Biochemist: The target is a putative pterin-4-alpha-carbinolamine dehydratase from Actinomycetes: MSRLLDDEEIARQLRDLPGWERVEGHLVATYESPSFLEAVRLVEWVADEAEQMDHHPFVDIRMARTRWELWTHWRDGITQLDVELAHRIRQRAEATGARVTTAGDADDDGRRRGTPAPGPSTGPR

The starting design is a 63-residue minibinder: MPRKRERIWILNITYREGGELRSEQVKATTLREAVAFLKQFASDEVYVTIYMDFPRRRRRRRR

Computed backbone of the complex, before any changes:
Amino acid sequence: MSRLLDDEEIARQLRDLPGWERVEGHLVATYESPSFLEAVRLVEWVADEAEQMDHHPFVDIRMARTRWELWTHWRDGITQLDVELAHRIRQRAEATGARVTTAGDADDDGRRRGTPAPGPSTGPR
Amino acid sequence: MPRKRERIWILNITYREGGELRSEQVKATTLREAVAFLKQFASDEVYVTIYMDFPRRRRRRRR
Repeated sequence: MSRLLDDEEIARQLRDLPGWERVEGHLVATYESPSFLEAVRLVEWVADEAEQMDHHPFVDIRMARTRWELWTHWRDGITQLDVELAHRIRQRAEATGARVTTAGDADDDGRRRGTPAPGPSTGPR
Repeated sequence: MPRKRERIWILNITYREGGELRSEQVKATTLREAVAFLKQFASDEVYVTIYMDFPRRRRRRRR
């Protein structure tokens, strides 16, 4: 099931994914785990899920924070697979004590931590 | 057309060791393999980017 979702459907799906947002055609969220090792364990668990789905994320780890970007590369957009993987990431992050950091807590405009746009093609095939 | 073979995962890691930042790149054939390398870097300061290096896309340019 790899049909592109339109803007309305994406907005609806994001209501059930606190901390996730749409950025330039990608679903994006950042989680802060209790430690770097817990962040690594989160990515390790998600790797198994992604392999089962044959749908893989871009991930950037900074200390205990994991930043996830999801999109369907061959559709150049967001599909239900991206939403499903986002849910699996969220559920696992919560189960391991991580919390999302994109809302409220990061409401500080003194530092534009604009992540560079992903350079290489990433995401699912 | 999904591609499911010959995947290369790129892991770029920067970490602090003895007060110095060091950078390394590791290649793996699966995401799990790439992540396994990280367990040996229980350091105070670690930055990692992990992504799949896709084969080149078909060159279809219409611009």

How does it sit?

Structural biologist: The structures and binding outcomes here are all computed, not measured. The binder's third strand pairs with a target strand, with V46, V48 and I50 making backbone hydrogen bonds to target M63, I61 and V59. The binder's helix lays L31, V35 and L38 against a target helix, while its R32 and K39 form salt bridges to the target's acidic patch at E44 and D48.

Biochemist: The first trial is Y47→R in the binder. Beneficial, detrimental or neutral?

Structural biologist: Detrimental, by prediction. Binder Y47 rests against target R62. Arginine keeps that contact but brings positive charges together. The pose also shifts, and binder R7 gains a salt bridge to target E51, so the loss cannot be pinned on charge alone.

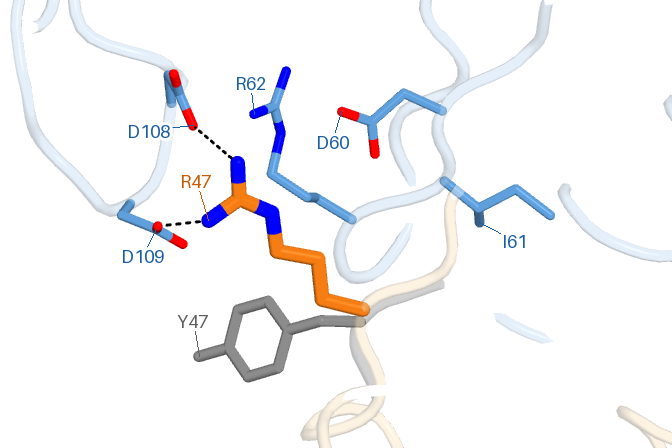
Y47→R near target D60, I61 and R62, with the old side chain gray, the new one orange and target residues blue. Here and below, any dashes link polar atoms that lie close in one sampled model; only those that persist from model to model count as bonds in the text.

Biochemist: Does L38→F with M52→F reduce affinity?

Structural biologist: Yes, predicted affinity falls. Binder L38 originally touches target V40, and M52 touches target H56 and R125. The variant cannot be placed reliably, so contacts don't tell us which larger side chain is responsible.

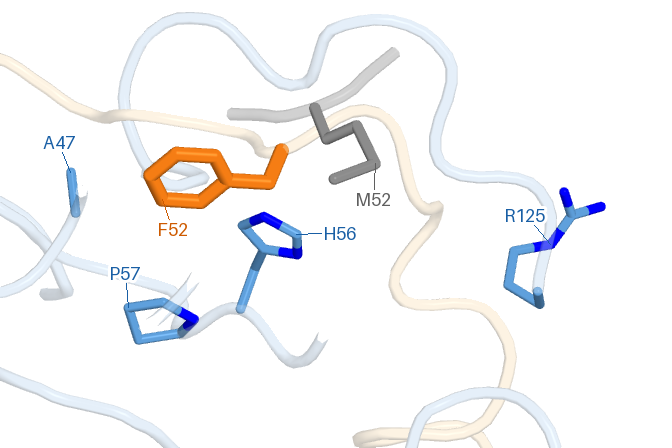
M52→F beside target H56, P57 and R125.

Biochemist: What comes of E45→R with Y47→F?

Structural biologist: Decline, as modelled. Binder position 45 loses its contact with target M63, while F47 touches both R62 and M63. The binder shifts, and its V48 stops packing against target I61. The strand may fit less well, but neither substitution can be singled out.

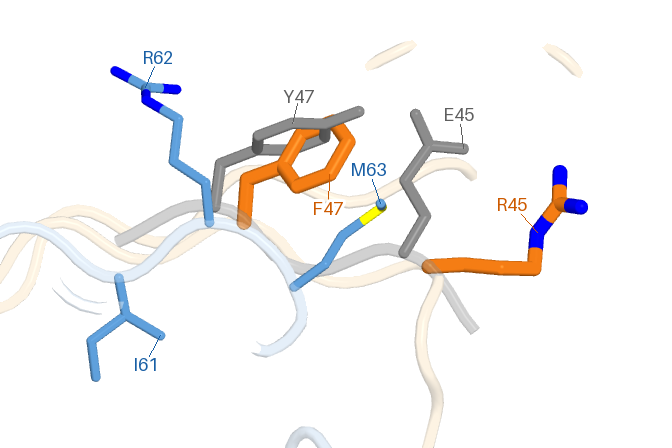
E45→R and Y47→F with target I61, R62 and M63.

Biochemist: What affinity change is expected for S43→P?

Structural biologist: A large predicted increase. Serine in this binder loop has no lasting target contact, whereas proline lies against target F36. Binder V35 also gains target V40 and V46 packs against M63, though Y51 loses target P120. Proline's nonpolar ring probably suits its aromatic neighbour and may stiffen the loop. This becomes the baseline, the design that further substitutions build on.

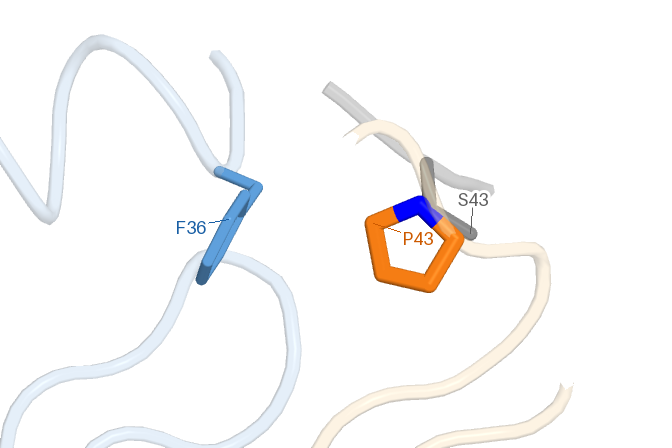
S43→P next to target F36.

Biochemist: Does it bind better with Y47→E and I50→T?

Structural biologist: No, it is predicted to bind far worse. These binder strand residues originally touch target R62 and V59, and the variant has no dependable placement. Glutamate might complement R62, while threonine would offer V59 less nonpolar surface, but their effects cannot be separated.

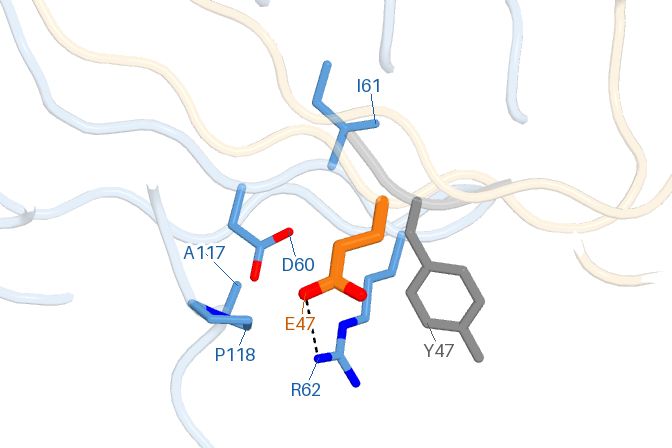
Y47→E near target D60, I61 and R62.

Biochemist: Is L38→V beneficial, detrimental or neutral?

Structural biologist: Detrimental, as computed. This binder helix position trades target V40 for F36. Binder V35 loses V40 too, although K39 picks it up. Valine is shorter than leucine and less suited to helices, and either property could matter.

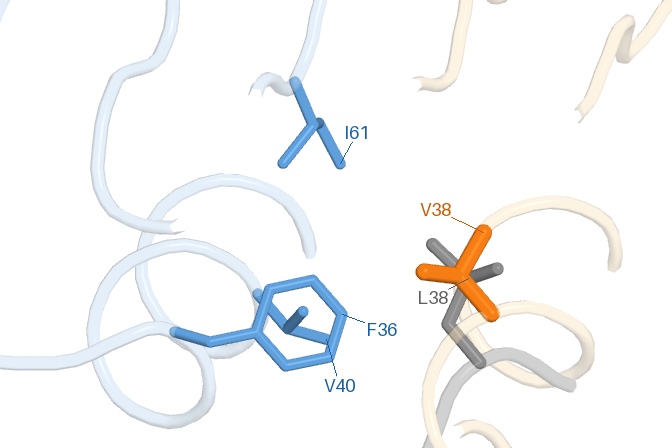
L38→V with target F36, V40 and I61.

Biochemist: With P43 in place, does Y47→R reduce affinity?

Structural biologist: No, predicted affinity holds steady. Like tyrosine, the arginine lies against target R62, despite their matching charges. The same substitution hurts the starting design, so its effect appears to depend on the surrounding interface.

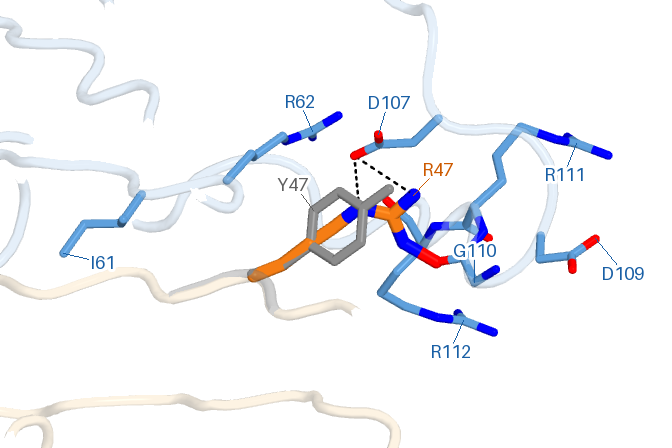
Y47→R near target I61 and R62, with the old binder laid onto the new pose.

Biochemist: A verdict on L31→I?

Structural biologist: Decline, by prediction. In the binder helix, leucine reaches target A47 and P57, but isoleucine keeps only A47. Binder V35 and M52 also lose target V40 and H56, respectively. Branching nearer the backbone may fit this spot less well.

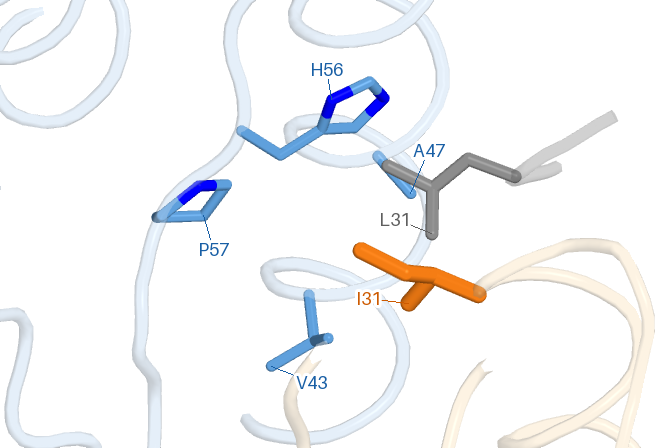
L31→I among target V43, A47, H56 and P57.

Biochemist: What change should we expect from R63→Q?

Structural biologist: None to speak of in predicted affinity. This is the binder's last residue, and neither side chain stays in contact with the target. The baseline keeps arginine.

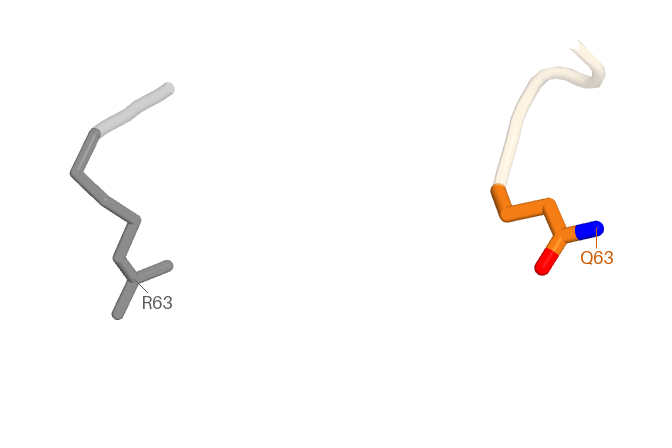
R63→Q, with the old binder laid onto the new pose and no target residue near enough to draw.

Biochemist: Is binding better with L38→V and K39→H together?

Structural biologist: No, it is modelled as worse. Binder V38 again trades target V40 for F36, and binder V35 loses V40. Histidine touches target V40 and E44, but replaces lysine's salt bridge to E44 with a hydrogen bond. Valine already hurts alone, so histidine's share is unclear.

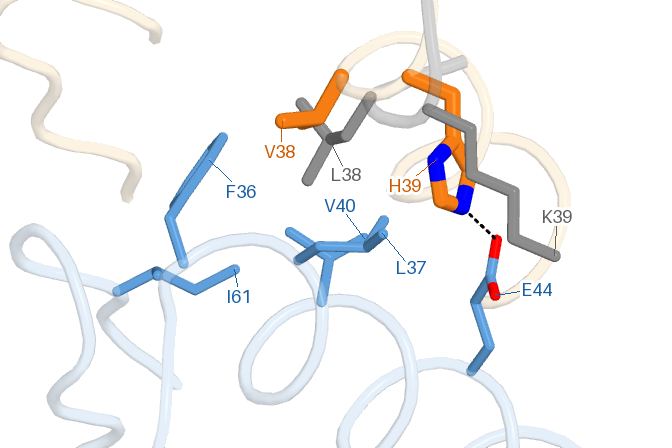
L38→V and K39→H with target F36, V40 and E44.

Biochemist: Which label fits K39→R with Y47→R?

Structural biologist: Beneficial, by prediction, and both join the baseline. Binder R39 keeps the salt bridge to target E44, though it sits near positive R41. Binder R47 stays near target R62 without packing against it. Binder R32 moves its packing from target D48 to A47, and V35 loses V40. Since Y47→R alone is neutral on the same baseline, the gain probably involves R39, although the contacts don't clearly explain it.

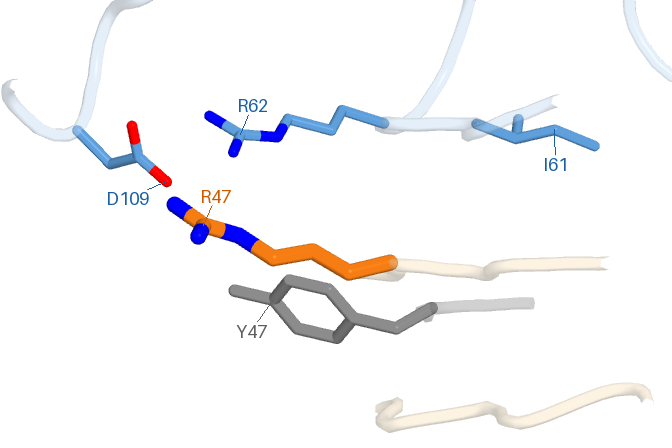
Y47→R beside target I61, R62 and D109.

Biochemist: Does L31→Y lower affinity?

Structural biologist: Yes, predicted affinity drops sharply. Tyrosine keeps leucine's contacts with target A47 and P57, adds H56, and hydrogen-bonds to the P57 backbone. However, binder K4 loses a salt bridge to target E51, and binder R32 and V46 lose packing against A47 and M63. Accommodating the larger ring may cost more than its new contacts repay.

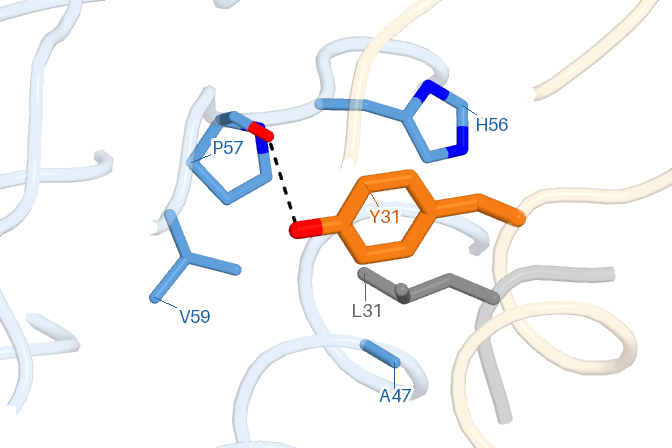
L31→Y among target A47, H56, P57 and V59.

Biochemist: How would you sum up V46→T?

Structural biologist: Decline, and a steep one in the prediction. Binder V46 nestles against target F36 and M63 and makes a backbone hydrogen bond to M63. Threonine only grazes the target, and binder V48 loses its packing with target I61. The two side chains are similar in size, suggesting that a hydroxyl is unwelcome in this nonpolar patch.

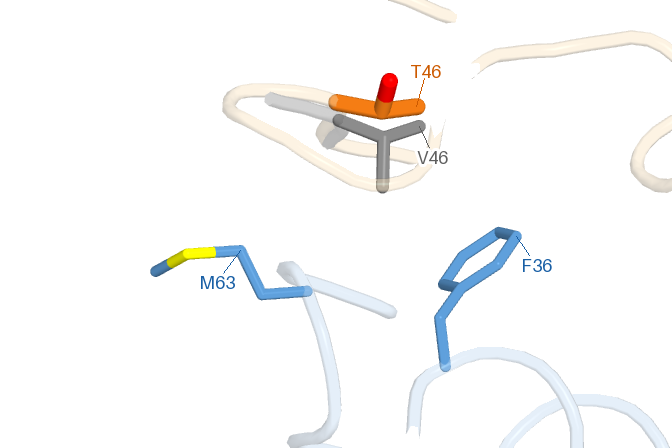
V46→T beside target F36 and M63.

Biochemist: What is expected for V48→I with M52→E?

Structural biologist: A large decrease in computed affinity. Binder I48 retains the backbone hydrogen bond to target I61 but loses the packing, while E52 only brushes target H56, where methionine rests. The pose shifts, and binder R32 loses packing against target E44 and A47. A new salt bridge from binder R47 to target D60 apparently doesn't compensate. Either substitution could be responsible.

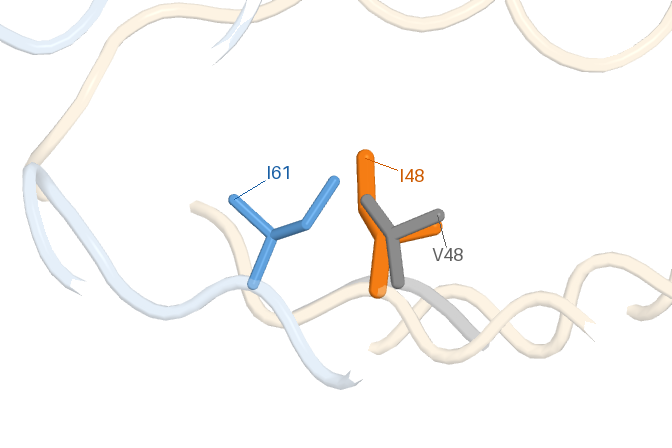
V48→I next to target I61.

Biochemist: Does it bind better with R32→Q and R47→I?

Structural biologist: No, far worse, as modelled. Binder Q32 hydrogen-bonds to target D48 and the A47 backbone, but gives up arginine's D48 salt bridge and E44 packing. Binder I47 touches target R62 without a competing charge, while binder L31 loses target P57. Removing a positive charge from beside the acidic patch is a plausible cause, but this trial doesn't isolate it.

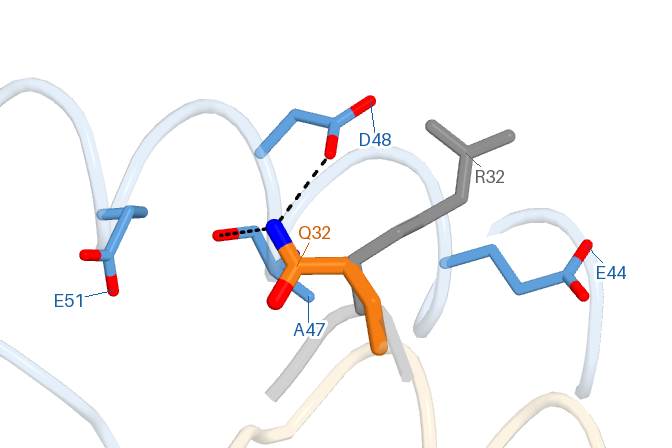
R32→Q with target E44, A47, D48 and E51.

Biochemist: Is W9→Y beneficial, detrimental or neutral?

Structural biologist: Strongly detrimental, by prediction. Tryptophan in the binder's first strand lies against target H56, whereas tyrosine hydrogen-bonds to target H56 and E51. The binder moves, its K4 loses the E51 salt bridge, and its R32 loses packing. The hydroxyl may draw it into a poorer arrangement.

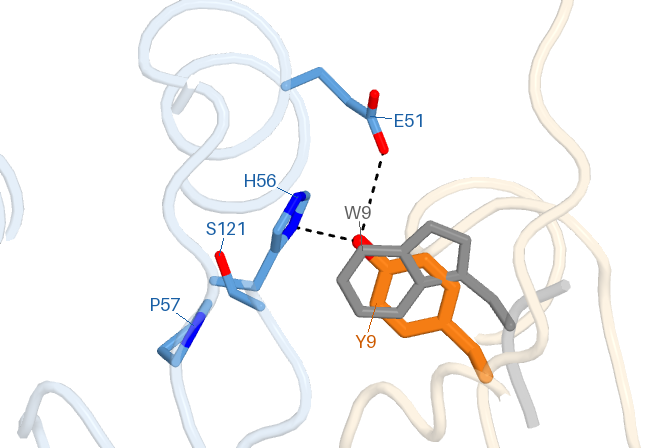
W9→Y near target E51, H56 and P57.

Biochemist: Does M1→L cost affinity?

Structural biologist: No, computed affinity is about level. The binder's first residue goes from skimming target D54 and H56 to resting against W74. That contact brings no evident benefit, and the baseline keeps methionine.

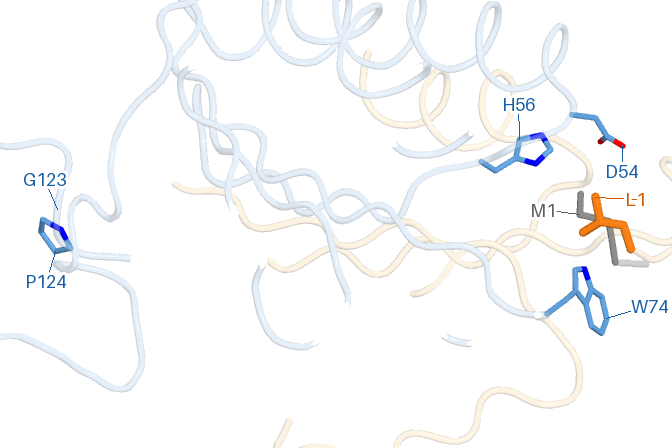
M1→L with target D54, H56 and W74.

Biochemist: W9→F with F54→H?

Structural biologist: Improvement, as predicted, so both enter the baseline. Binder F9 preserves the packing against target H56. In the loop, binder H54 keeps target H73 and adds P124, while binder L31 gains target H56. Phenylalanine offers a ring without tyrosine's hydroxyl, which may help, but the credit belongs to the pair.

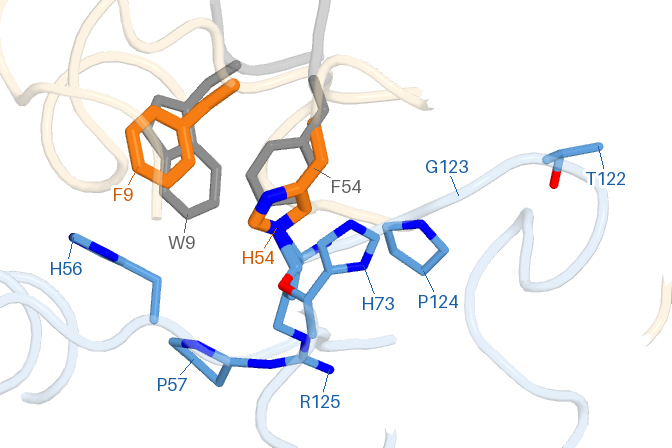
W9→F and F54→H with target H56, H73 and P124.

Biochemist: What affinity change is expected for V35→Y?

Structural biologist: A large predicted decrease. Binder V35 sits against target V43 and E44, where the helices meet. Tyrosine may be too bulky there, though no reliable pose emerges to confirm it.

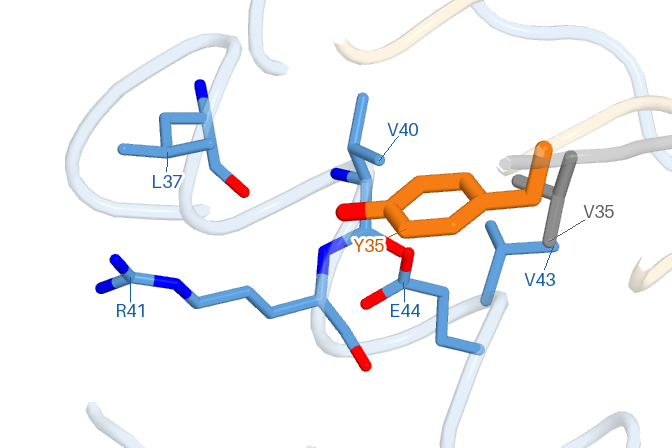
V35→Y near target V40, V43 and E44, with the variant laid onto the earlier design's pose.

Biochemist: Which design comes out best overall?

Structural biologist: The one carrying W9→F, K39→R, S43→P, Y47→R and F54→H. It is predicted to bind far better than the start, with a confidently modelled interface. Its sequence is: MPRKRERIFILNITYREGGELRSEQVKATTLREAVAFLRQFAPDEVRVTIYMDHPRRRRRRRR

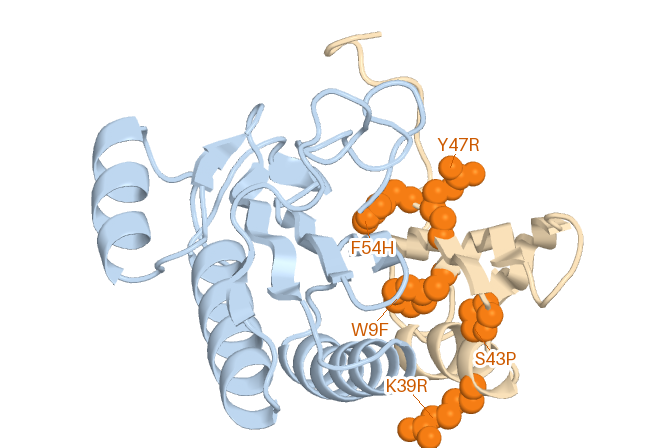
The final complex, with the target pale blue, the binder pale orange and side chains that differ from the start as orange spheres.

Biochemist: So what does this target want from a binder?

Structural biologist: The predictions favor a paired strand with nonpolar V46, V48 and I50 along target M63, I61 and V59, plus a loop proline at 43 against target F36. On the binder helix, they favor L31, V35 and L38 for close packing, with arginines at 32 and 39 facing target D48 and E44. Binder F9 and H54 together suit the target loops around H56, H73 and P124.

Binder position 47 can accept arginine, depending on context, and the substitutions at either end of the chain matter little. The predictions argue against tyrosine at 9, 31 or 35, early branching at 31 or 38, and polar threonine at 46. Extra hydrogen bonds are no guarantee of a gain when existing packing and salt bridges are lost.